User: Which surface of the Sphingomonas DUF1488 domain-containing protein does this antibody Fv cover?

Target: MPNTGLTIDTATFTDNPTDYQVEFTGTVDDEQQQFAVKYSALEALAGEQTLDDPLSVAQAQTARLAEAAGKALGRGQASDLVTIGEGDLL

Starting design: VH: EVQLVQSGAEVKKPGESLKISCKGSGYSDDLISVGWVRQMPGKGLEWMGMILLITNKAYYSEKFKVQVTISADKSISTAYLQWSSLKASDTAMYYCARPKSESDTQYEYWGQGTLVTVSS VL: DIVMTQTPLSLSVTPGQPASISCRSSQSLVRYDGRTYLHWYLQKPGQSPQLLIYEASNRASGVPDRFSGSGSGTDFTLKISRVEAEDVGVYYCMQQYNTPYTFGQGTKVEIK

Here is the predicted structure of the unmutated complex.
């Protein structure tokens, strides 16, 4: 299993329908970082699964979400919240 | 051009059911919400609730939660507001509205309104 | 629910004069992303509401620069530097910070 250096705290998944996203905390090198994954990116990760429960999709896709979060973090500039879009998926 | 086109005015009697529609045209994004706003005659705007088309999940103001059903048909870019049993107090103008994009919360686009009149 | 309070509820203005409308929220409308989830809408007589100002201070497309918004946290102000006849209508502030979204009571602006 490749080591991404980013671990998602899955207990922190929080649905935010106002901003069309699921929010969570990840840890990189013992430092916490806030992330938001847009519903469009979650839908792409879900494949055939519907997005009627975004938290369940995030839980089921945690490994791929961690990889996308790492990619988004590597592209993002100093920000309190790193947003993961469809373009951050492999 | 993006437009929200609502179904036409309705004249109903108490106890009847009703389903009004809000169809997006021009360009539609499955990630966008559609909100419903009520305006009683001579009164201000009231947010009733919204549906997020991508999740098919509806969110309601508590006042309206048991009085109406908000739904959508994603395949035709249409949202609905529905009553199982109308009351005279449901007489109002009903607007639908949506944001411009997934990155925005503000309602950039508004339908023309549907006047619902409920009288004996 | 977040309570939105507008003052005044009615405003009668001589053409060419400024107008100012206050909106207060029962809690802060700023999220940790730094954005302010307070918007202003105008409903002209017989028309649907239209977006005027978004995120406290940004003018929507096509809105004249005589309209400006300011404020942060819980206190917000909409200003019209020179009121024109076409500006008559009811002005609403609205929070979209959390569901249920809520409007202020509205401020009716009339020409004197």
């Amino acid at each position: 299993m490749p080591n991404t250096g980013l671990t998602i705290d899955t207990a922190t998944f929080t649905d935010n329908p106002t901003d069309y996203q699921v929010e969570f905390t990840g840890t990189v090198d013992d430092e916490q970082q806030q992330f938001a994954v847009k519903y469009s990116a979650l839908e792409a990760l879900a494949g055939e699964q519907t997005l009627d429960d975004p938290l369940s999709v995030a839980q089921a896709q945690t490994a791929r979400l961690a990889e996308a979060a790492g990619k988004a973090l590597g592209r993002g500039q100093a920000s309190d919240l790193v947003t993961i879009g469809e373009g951050d998926l492999l | 051009e993006v437009q929200l086109v609502q179904s036409g005015a309705e004249v109903k009697k108490p106890g009847e059911s009703l389903k009004i529609s809000c169809k997006g045209s021009g360009y539609s994004d499955d990630l966008i919400s559609v909100g419903w706003v009520r305006q009683m005659p001579g009164k201000g705007l009231e947010w009733m609730g919204m549906i997020l088309l991508i999740t098919n999940k509806a969110y309601y103001s508590e006042k309206f939660k048991v009085q109406v059903t908000i739904s959508a048909d994603k395949s035709i870019s249409t949202a609905y507001l529905q009553w199982s049993s109308l009351k005279a107090s449901d007489t109002a103008m009903y607007y639908c509205a949506r944001p411009k994009s997934e990155s925005d919360t503000q309602y950039e686009y508004w339908g023309q309104g549907t006047l619902v009149t409920v009288s004996s | 629910d977040i309570v939105m309070t507008q003052t005044p509820l009615s405003l009668s203005v001589t053409p060419g004069q400024p107008a100012s409308i206050s909106c207060r929220s029962s809690q802060s409308l700023v999220r940790y992303d730094g954005r302010t989830y307070l918007h202003w809408y105008l409903q002209k007589p017989g028309q649907s509401p239209q977006l005027l100002i978004y995120e406290a201070s940004n003018r929507a497309s096509g809105v004249p620069d005589r309209f400006s918004g300011s404020g942060s946290g819980t206190d917000f102000t909409l200003k019209i530097s020179r009121v024109e006849a076409e500006d008559v209508g009811v002005y609403y502030c609205m929070q979209q910070y959390n569901t249920p979204y809520t409007f202020g009571q509205g401020t009716k602006v009339e020409i004197k």

Model: It covers a stretch of loop and strand from Pro17 to Tyr20, a helical patch around Tyr39, and nearby residues including Leu51. Binder residues carry H: or L: for the heavy or light chain, target residues have no prefix, and numbering is sequential along each chain. All structures and binding outcomes here are computed, not measured.

User: Does tyrosine in place of H:Ser33 leave the target bound more firmly?

Model: This CDR-H1 serine rests against Tyr20 and hydrogen-bonds to it. With tyrosine, predicted binding is less firm, so serine stays. No reliable pose emerges, though the ring may simply be too bulky.

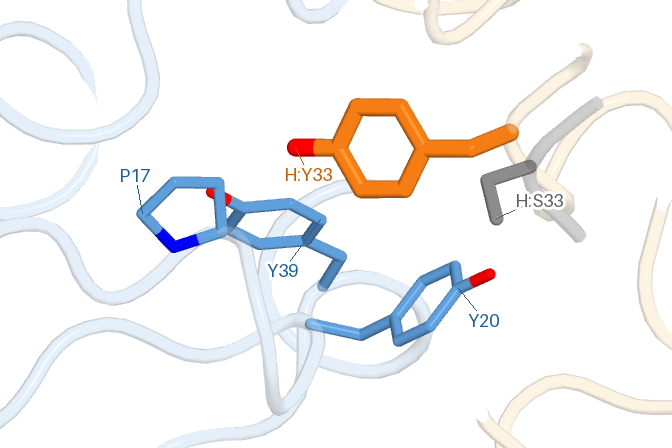
Tyrosine in place of H:Ser33 near Pro17, Tyr20 and Tyr39, with the old side chain gray, the new orange and target residues blue. These views use one predicted model apiece and draw its polar contacts as dashes; a bond that most other predictions lack is treated as absent in the text.

User: Does valine in place of L:Thr99 improve affinity?

Model: The threonine, in CDR-L3, only grazes Thr18. Predicted affinity improves, and this becomes the working design. Valine merely brushes Pro17 and Thr18, so the benefit may be indirect: H:Lys57 gains a salt bridge to Asp15 and H:Thr55 a backbone hydrogen bond to Asp52, although H:Ser33 loses Tyr20.

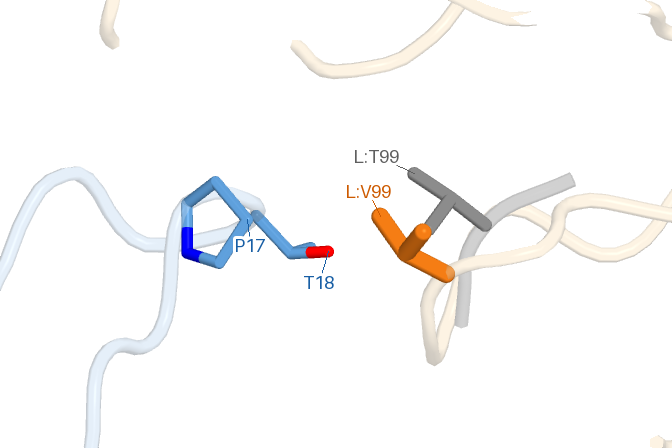
Valine in place of L:Thr99, beside Pro17 and Thr18.

User: How does leucine in place of H:Thr105 fare against the working design?

Model: This CDR-H3 threonine lightly touches Thr18. The variant is predicted to fare far worse. Leucine lies against Tyr20 while H:Ile54 loses that ring and H:Met50 loses Pro17, suggesting an unfavorable rearrangement.

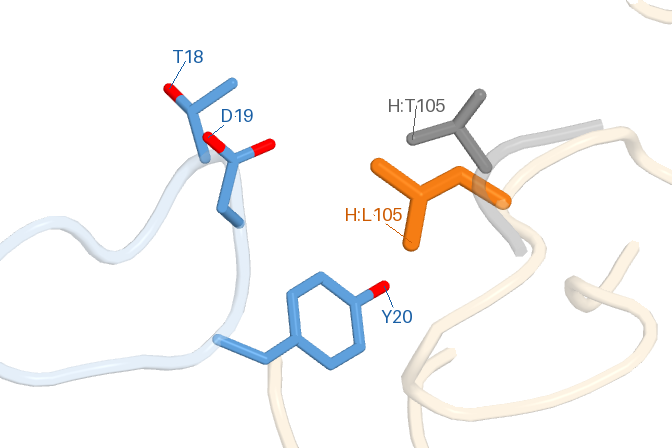
Leucine in place of H:Thr105 near Thr18, Asp19 and Tyr20, with the old binder laid onto the new pose.

User: Is the target held more firmly with valine in place of H:Leu52?

Model: The CDR-H2 leucine contacts Pro17, Tyr20 and Tyr39. The modelled hold is firmer, so valine is carried forward. It keeps both tyrosines, and H:Ser33 regains its bond to Tyr20, perhaps because the shorter side chain lets that ring settle.

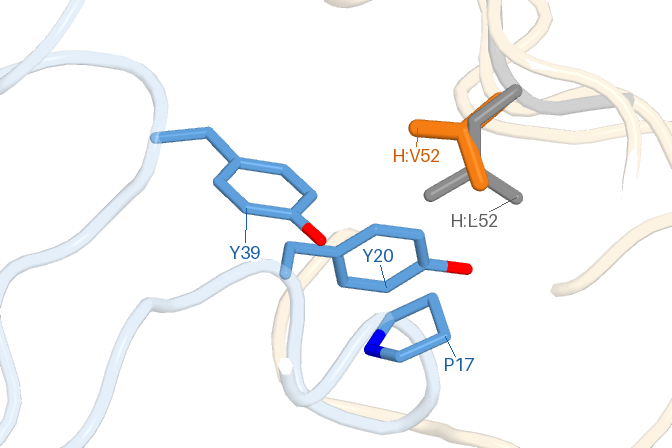
Valine in place of H:Leu52, among Pro17, Tyr20 and Tyr39.

User: Does affinity improve with glycine in place of H:Ser33, serine in place of H:Thr55, tyrosine in place of L:Arg31 and phenylalanine in place of L:Tyr32?

Model: H:Ser33 bonds to Tyr20, and H:Thr55 contacts Tyr39 and Leu51. In CDR-L1, the arginine skims residues including Asp19, and the tyrosine others including Leu81. Predicted affinity drops. Glycine bonds to Tyr20 through its backbone, serine loses Tyr39 but bonds to Asp52, tyrosine bonds to Asn16 and Glu23, and phenylalanine remains peripheral. Lost packing may outweigh the new bonds, but no single substitution can be blamed.

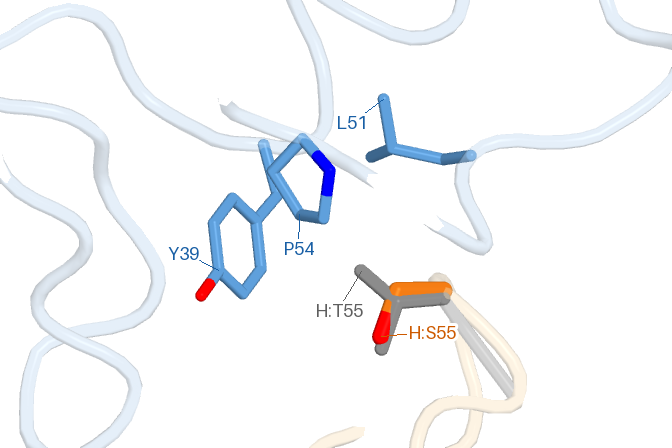
Serine in place of H:Thr55, near Tyr39, Leu51 and Pro54.

User: How does proline in place of H:Ser33 fare?

Model: Serine both touches and hydrogen-bonds to Tyr20. Proline fares far worse in the prediction. It touches the ring but cannot donate a hydrogen bond, and H:Ile32 and H:Val52 lose Tyr20 too. A small polar residue seems to fit best.

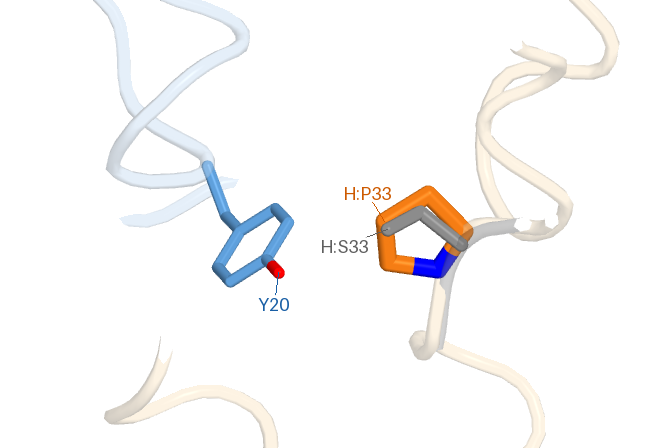
Proline in place of H:Ser33, beside Tyr20.

User: Does phenylalanine in place of H:Glu102 make binding firmer?

Model: This CDR-H3 glutamate leans on Tyr20. Computed binding is about as firm, so glutamate stays. Phenylalanine makes the same contact, suggesting that the charge matters little.

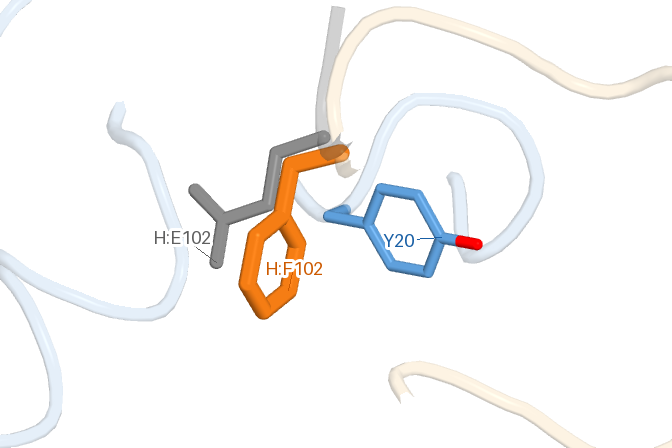
Phenylalanine in place of H:Glu102, beside Tyr20.

User: Does affinity rise with methionine in place of H:Val52, isoleucine in place of H:Tyr59, threonine in place of L:Gln96 and glutamine in place of L:Tyr97?

Model: The valine contacts Tyr20 and Tyr39, H:Tyr59 bonds to Asp15 and covers Pro17, and both light-chain residues graze Thr18. Predicted affinity drops sharply. Without a dependable pose, contacts cannot explain the loss.

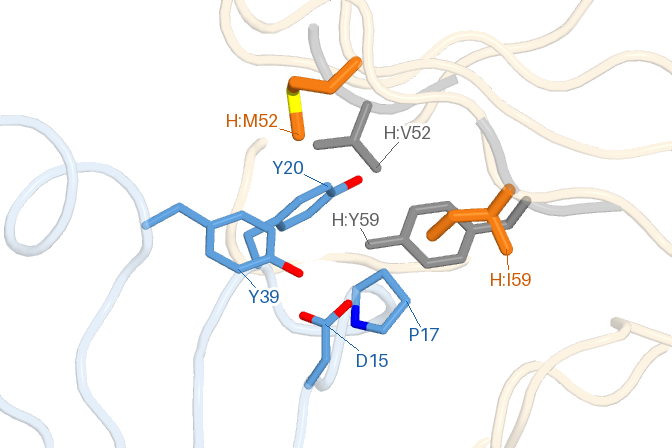
Isoleucine in place of H:Tyr59 and methionine in place of H:Val52, laid onto the earlier pose near Asp15, Pro17, Tyr20 and Tyr39.

User: How does tyrosine in place of L:Asn98 compare?

Model: The CDR-L3 asparagine just reaches Thr18. The variant is predicted to fare about equally and is not kept. Tyrosine also only brushes Thr18, probably too lightly to matter.

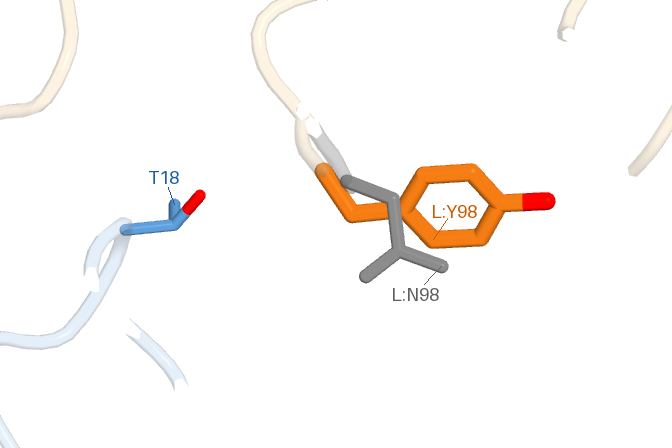
Tyrosine in place of L:Asn98, near Thr18.

User: Is binding firmer with valine in place of H:Tyr59?

Model: This CDR-H2 tyrosine hydrogen-bonds to Asp15 and rests on Pro17. Modelled binding is far less firm. Valine keeps Pro17 but loses the bond, and H:Met50 slips off Pro17, so the ring's reach and hydroxyl probably matter in this setting.

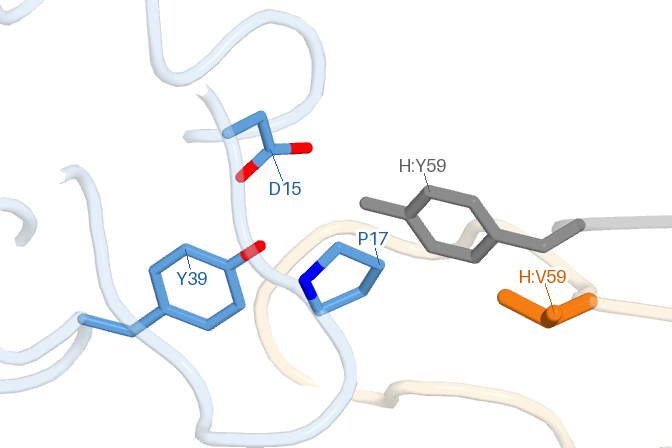
Valine in place of H:Tyr59, near Asp15, Pro17 and Tyr39.

User: Does histidine in place of H:Tyr59 improve affinity?

Model: Starting from the same Asp15 and Pro17 contacts, predicted affinity drops. Histidine retains Pro17, but both the hydrogen bond and the H:Lys57 salt bridge to Asp15 disappear. The shorter ring apparently cannot secure that aspartate.

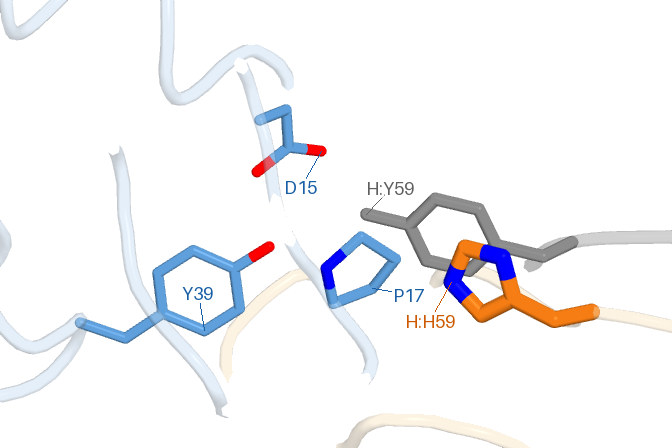
Histidine in place of H:Tyr59, near Asp15, Pro17 and Tyr39.

User: How does the design fare with isoleucine in place of H:Met50, valine in place of H:Tyr59, and histidine in place of both H:Thr105 and L:Tyr97?

Model: The first two contact Pro17, with H:Tyr59 also bonding to Asp15, while H:Thr105 touches Thr18 and L:Tyr97 grazes it. The predicted result is about equal, so the working design stands. Isoleucine meets Thr18, valine Pro17 and Thr18, and H:His105 Asp19 and Tyr20, while L:His97 makes no lasting contact. Since this valine is costly alone, its companions seem to compensate.

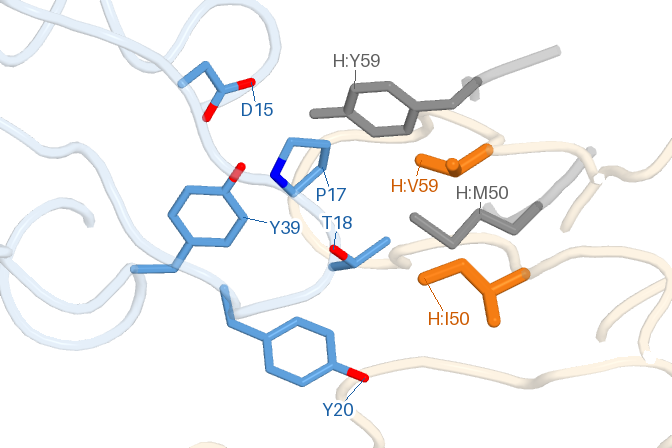
Valine in place of H:Tyr59 and isoleucine in place of H:Met50, near Asp15, Pro17 and Thr18.

User: Is the hold firmer with isoleucine in place of H:Leu31, glycine in place of H:Ile32, lysine in place of H:Thr105 and leucine in place of L:Tyr37?

Model: H:Leu31 has no stable contact, H:Ile32 touches Tyr20, H:Thr105 touches Thr18, and L:Tyr37 hydrogen-bonds to Asp19. The predicted hold is firmer, and all four are carried forward. Lysine bonds to the Thr18 backbone and forms a salt bridge with Asp19, while the other three touch little or nothing. That charge pairing could help, but this step does not isolate it.

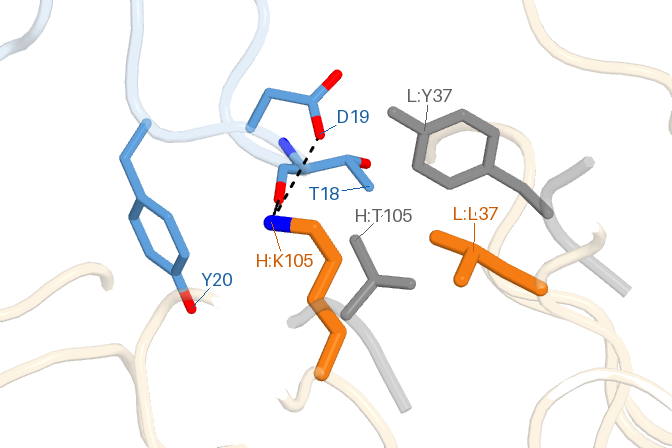
Lysine in place of H:Thr105 and leucine in place of L:Tyr37, near Thr18, Asp19 and Tyr20.

User: Does affinity improve with glutamate in place of H:Lys57, phenylalanine in place of H:Tyr59, asparagine in place of L:Leu37 and threonine in place of L:Asn98?

Model: The lysine pairs with Asp15, the tyrosine bonds to Asp15 and Tyr39, and both light-chain residues skim Thr18. Computed affinity falls steeply. The pose shifts, with glutamate grazing Pro17, phenylalanine against Pro17 and Thr18, and the light-chain pair out of steady contact. Removing two partners of Asp15 while adding negative charge is a plausible cause, though the effects cannot be separated.

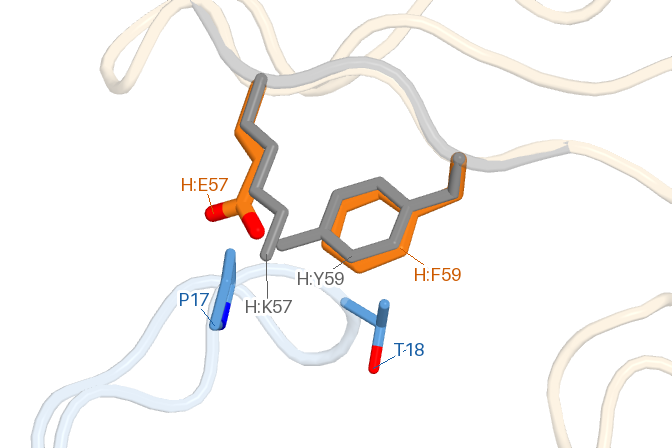
Phenylalanine in place of H:Tyr59 and glutamate in place of H:Lys57 near Pro17 and Thr18, with the old binder laid onto the new pose.

User: How does alanine in place of L:Val99 fare?

Model: Valine lightly touches Pro17 and Thr18. Alanine is predicted to fare worse. It brushes the same pair, so the contacts do not explain the difference.

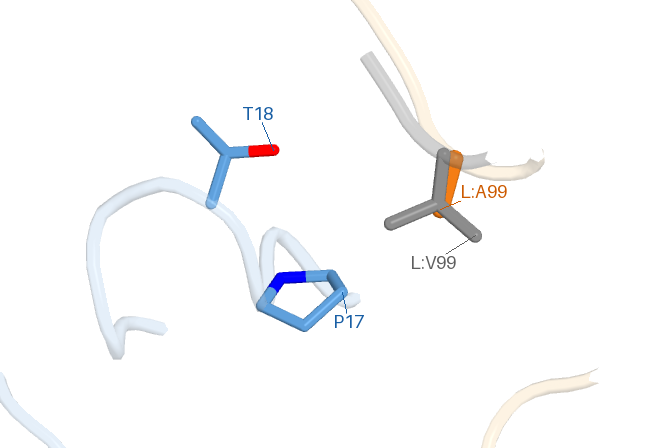
Alanine in place of L:Val99, beside Pro17 and Thr18.

User: Does proline in place of H:Lys105 tighten binding?

Model: Lysine bonds to Thr18 and pairs with Asp19. Modelled binding is about as firm, and lysine stays. Proline only rests against Thr18, which suggests that this salt bridge is dispensable.

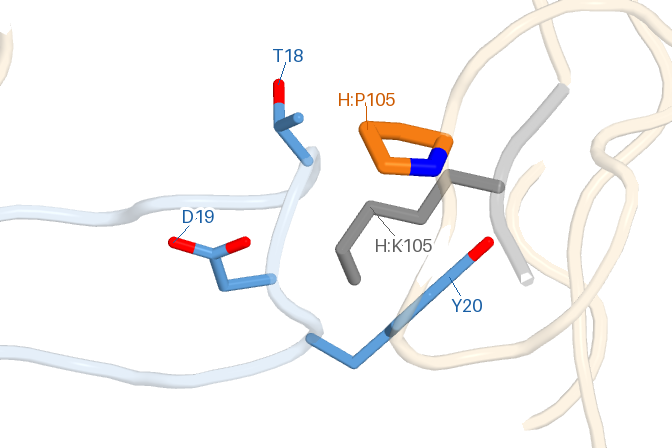
Proline in place of H:Lys105, near Thr18, Asp19 and Tyr20.

User: Does asparagine in place of L:Arg31 raise affinity?

Model: The arginine now forms a salt bridge with Asp19. Predicted affinity drops. Asparagine hardly reaches Asp19, and L:Asp33 ends up close to that like charge. Poorer charge balance probably outweighs the new contacts of L:Tyr32 with Asp19 and Gln21.

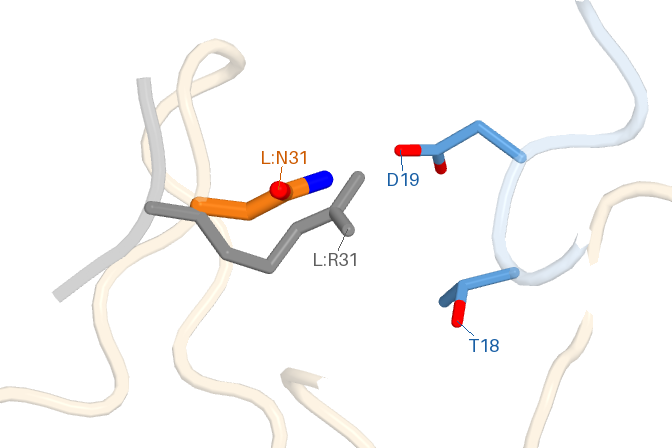
Asparagine in place of L:Arg31, near Thr18 and Asp19.

User: Which design is best overall, and what does this target want?

Model: The best has valine at L:99 and H:52, together with H:Ile31, H:Gly32, H:Lys105 and L:Leu37. It is predicted to bind far better than the start, with a confidently modelled interface.

Final design: VH: EVQLVQSGAEVKKPGESLKISCKGSGYSDDIGSVGWVRQMPGKGLEWMGMIVLITNKAYYSEKFKVQVTISADKSISTAYLQWSSLKASDTAMYYCARPKSESDKQYEYWGQGTLVTVSS VL: DIVMTQTPLSLSVTPGQPASISCRSSQSLVRYDGRTLLHWYLQKPGQSPQLLIYEASNRASGVPDRFSGSGSGTDFTLKISRVEAEDVGVYYCMQQYNVPYTFGQGTKVEIK

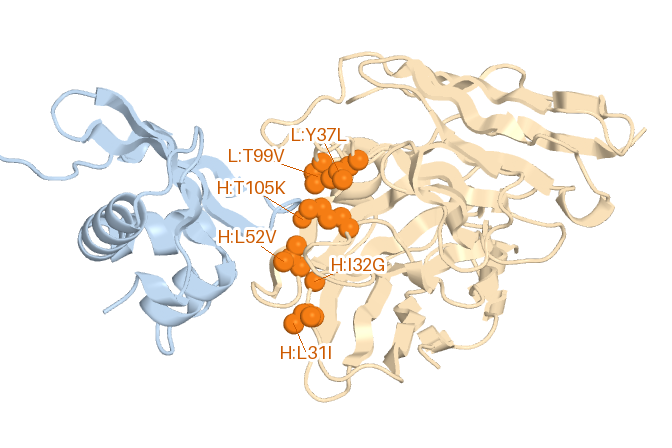
The final complex, with the target pale blue, the binder pale orange and side chains that differ from the start as orange spheres.

The predictions favor an interface carried largely by CDR-H2: compact, hydrophobic H:Val52 against Tyr20 and Tyr39, H:Ile54 and H:Thr55 around Tyr39, H:Met50 on Pro17, and positive H:Lys57 with the H:Tyr59 hydroxyl at Asp15. They also favor small, polar H:Ser33 at Tyr20, positive L:Arg31 at Asp19, and valine at L:99. There is some freedom at H:102 and L:98, and H:105 accepts lysine or proline. They argue against tyrosine or proline at H:33, leucine at H:105, replacing H:Tyr59 on its own and, more tentatively, negative charge near Asp15.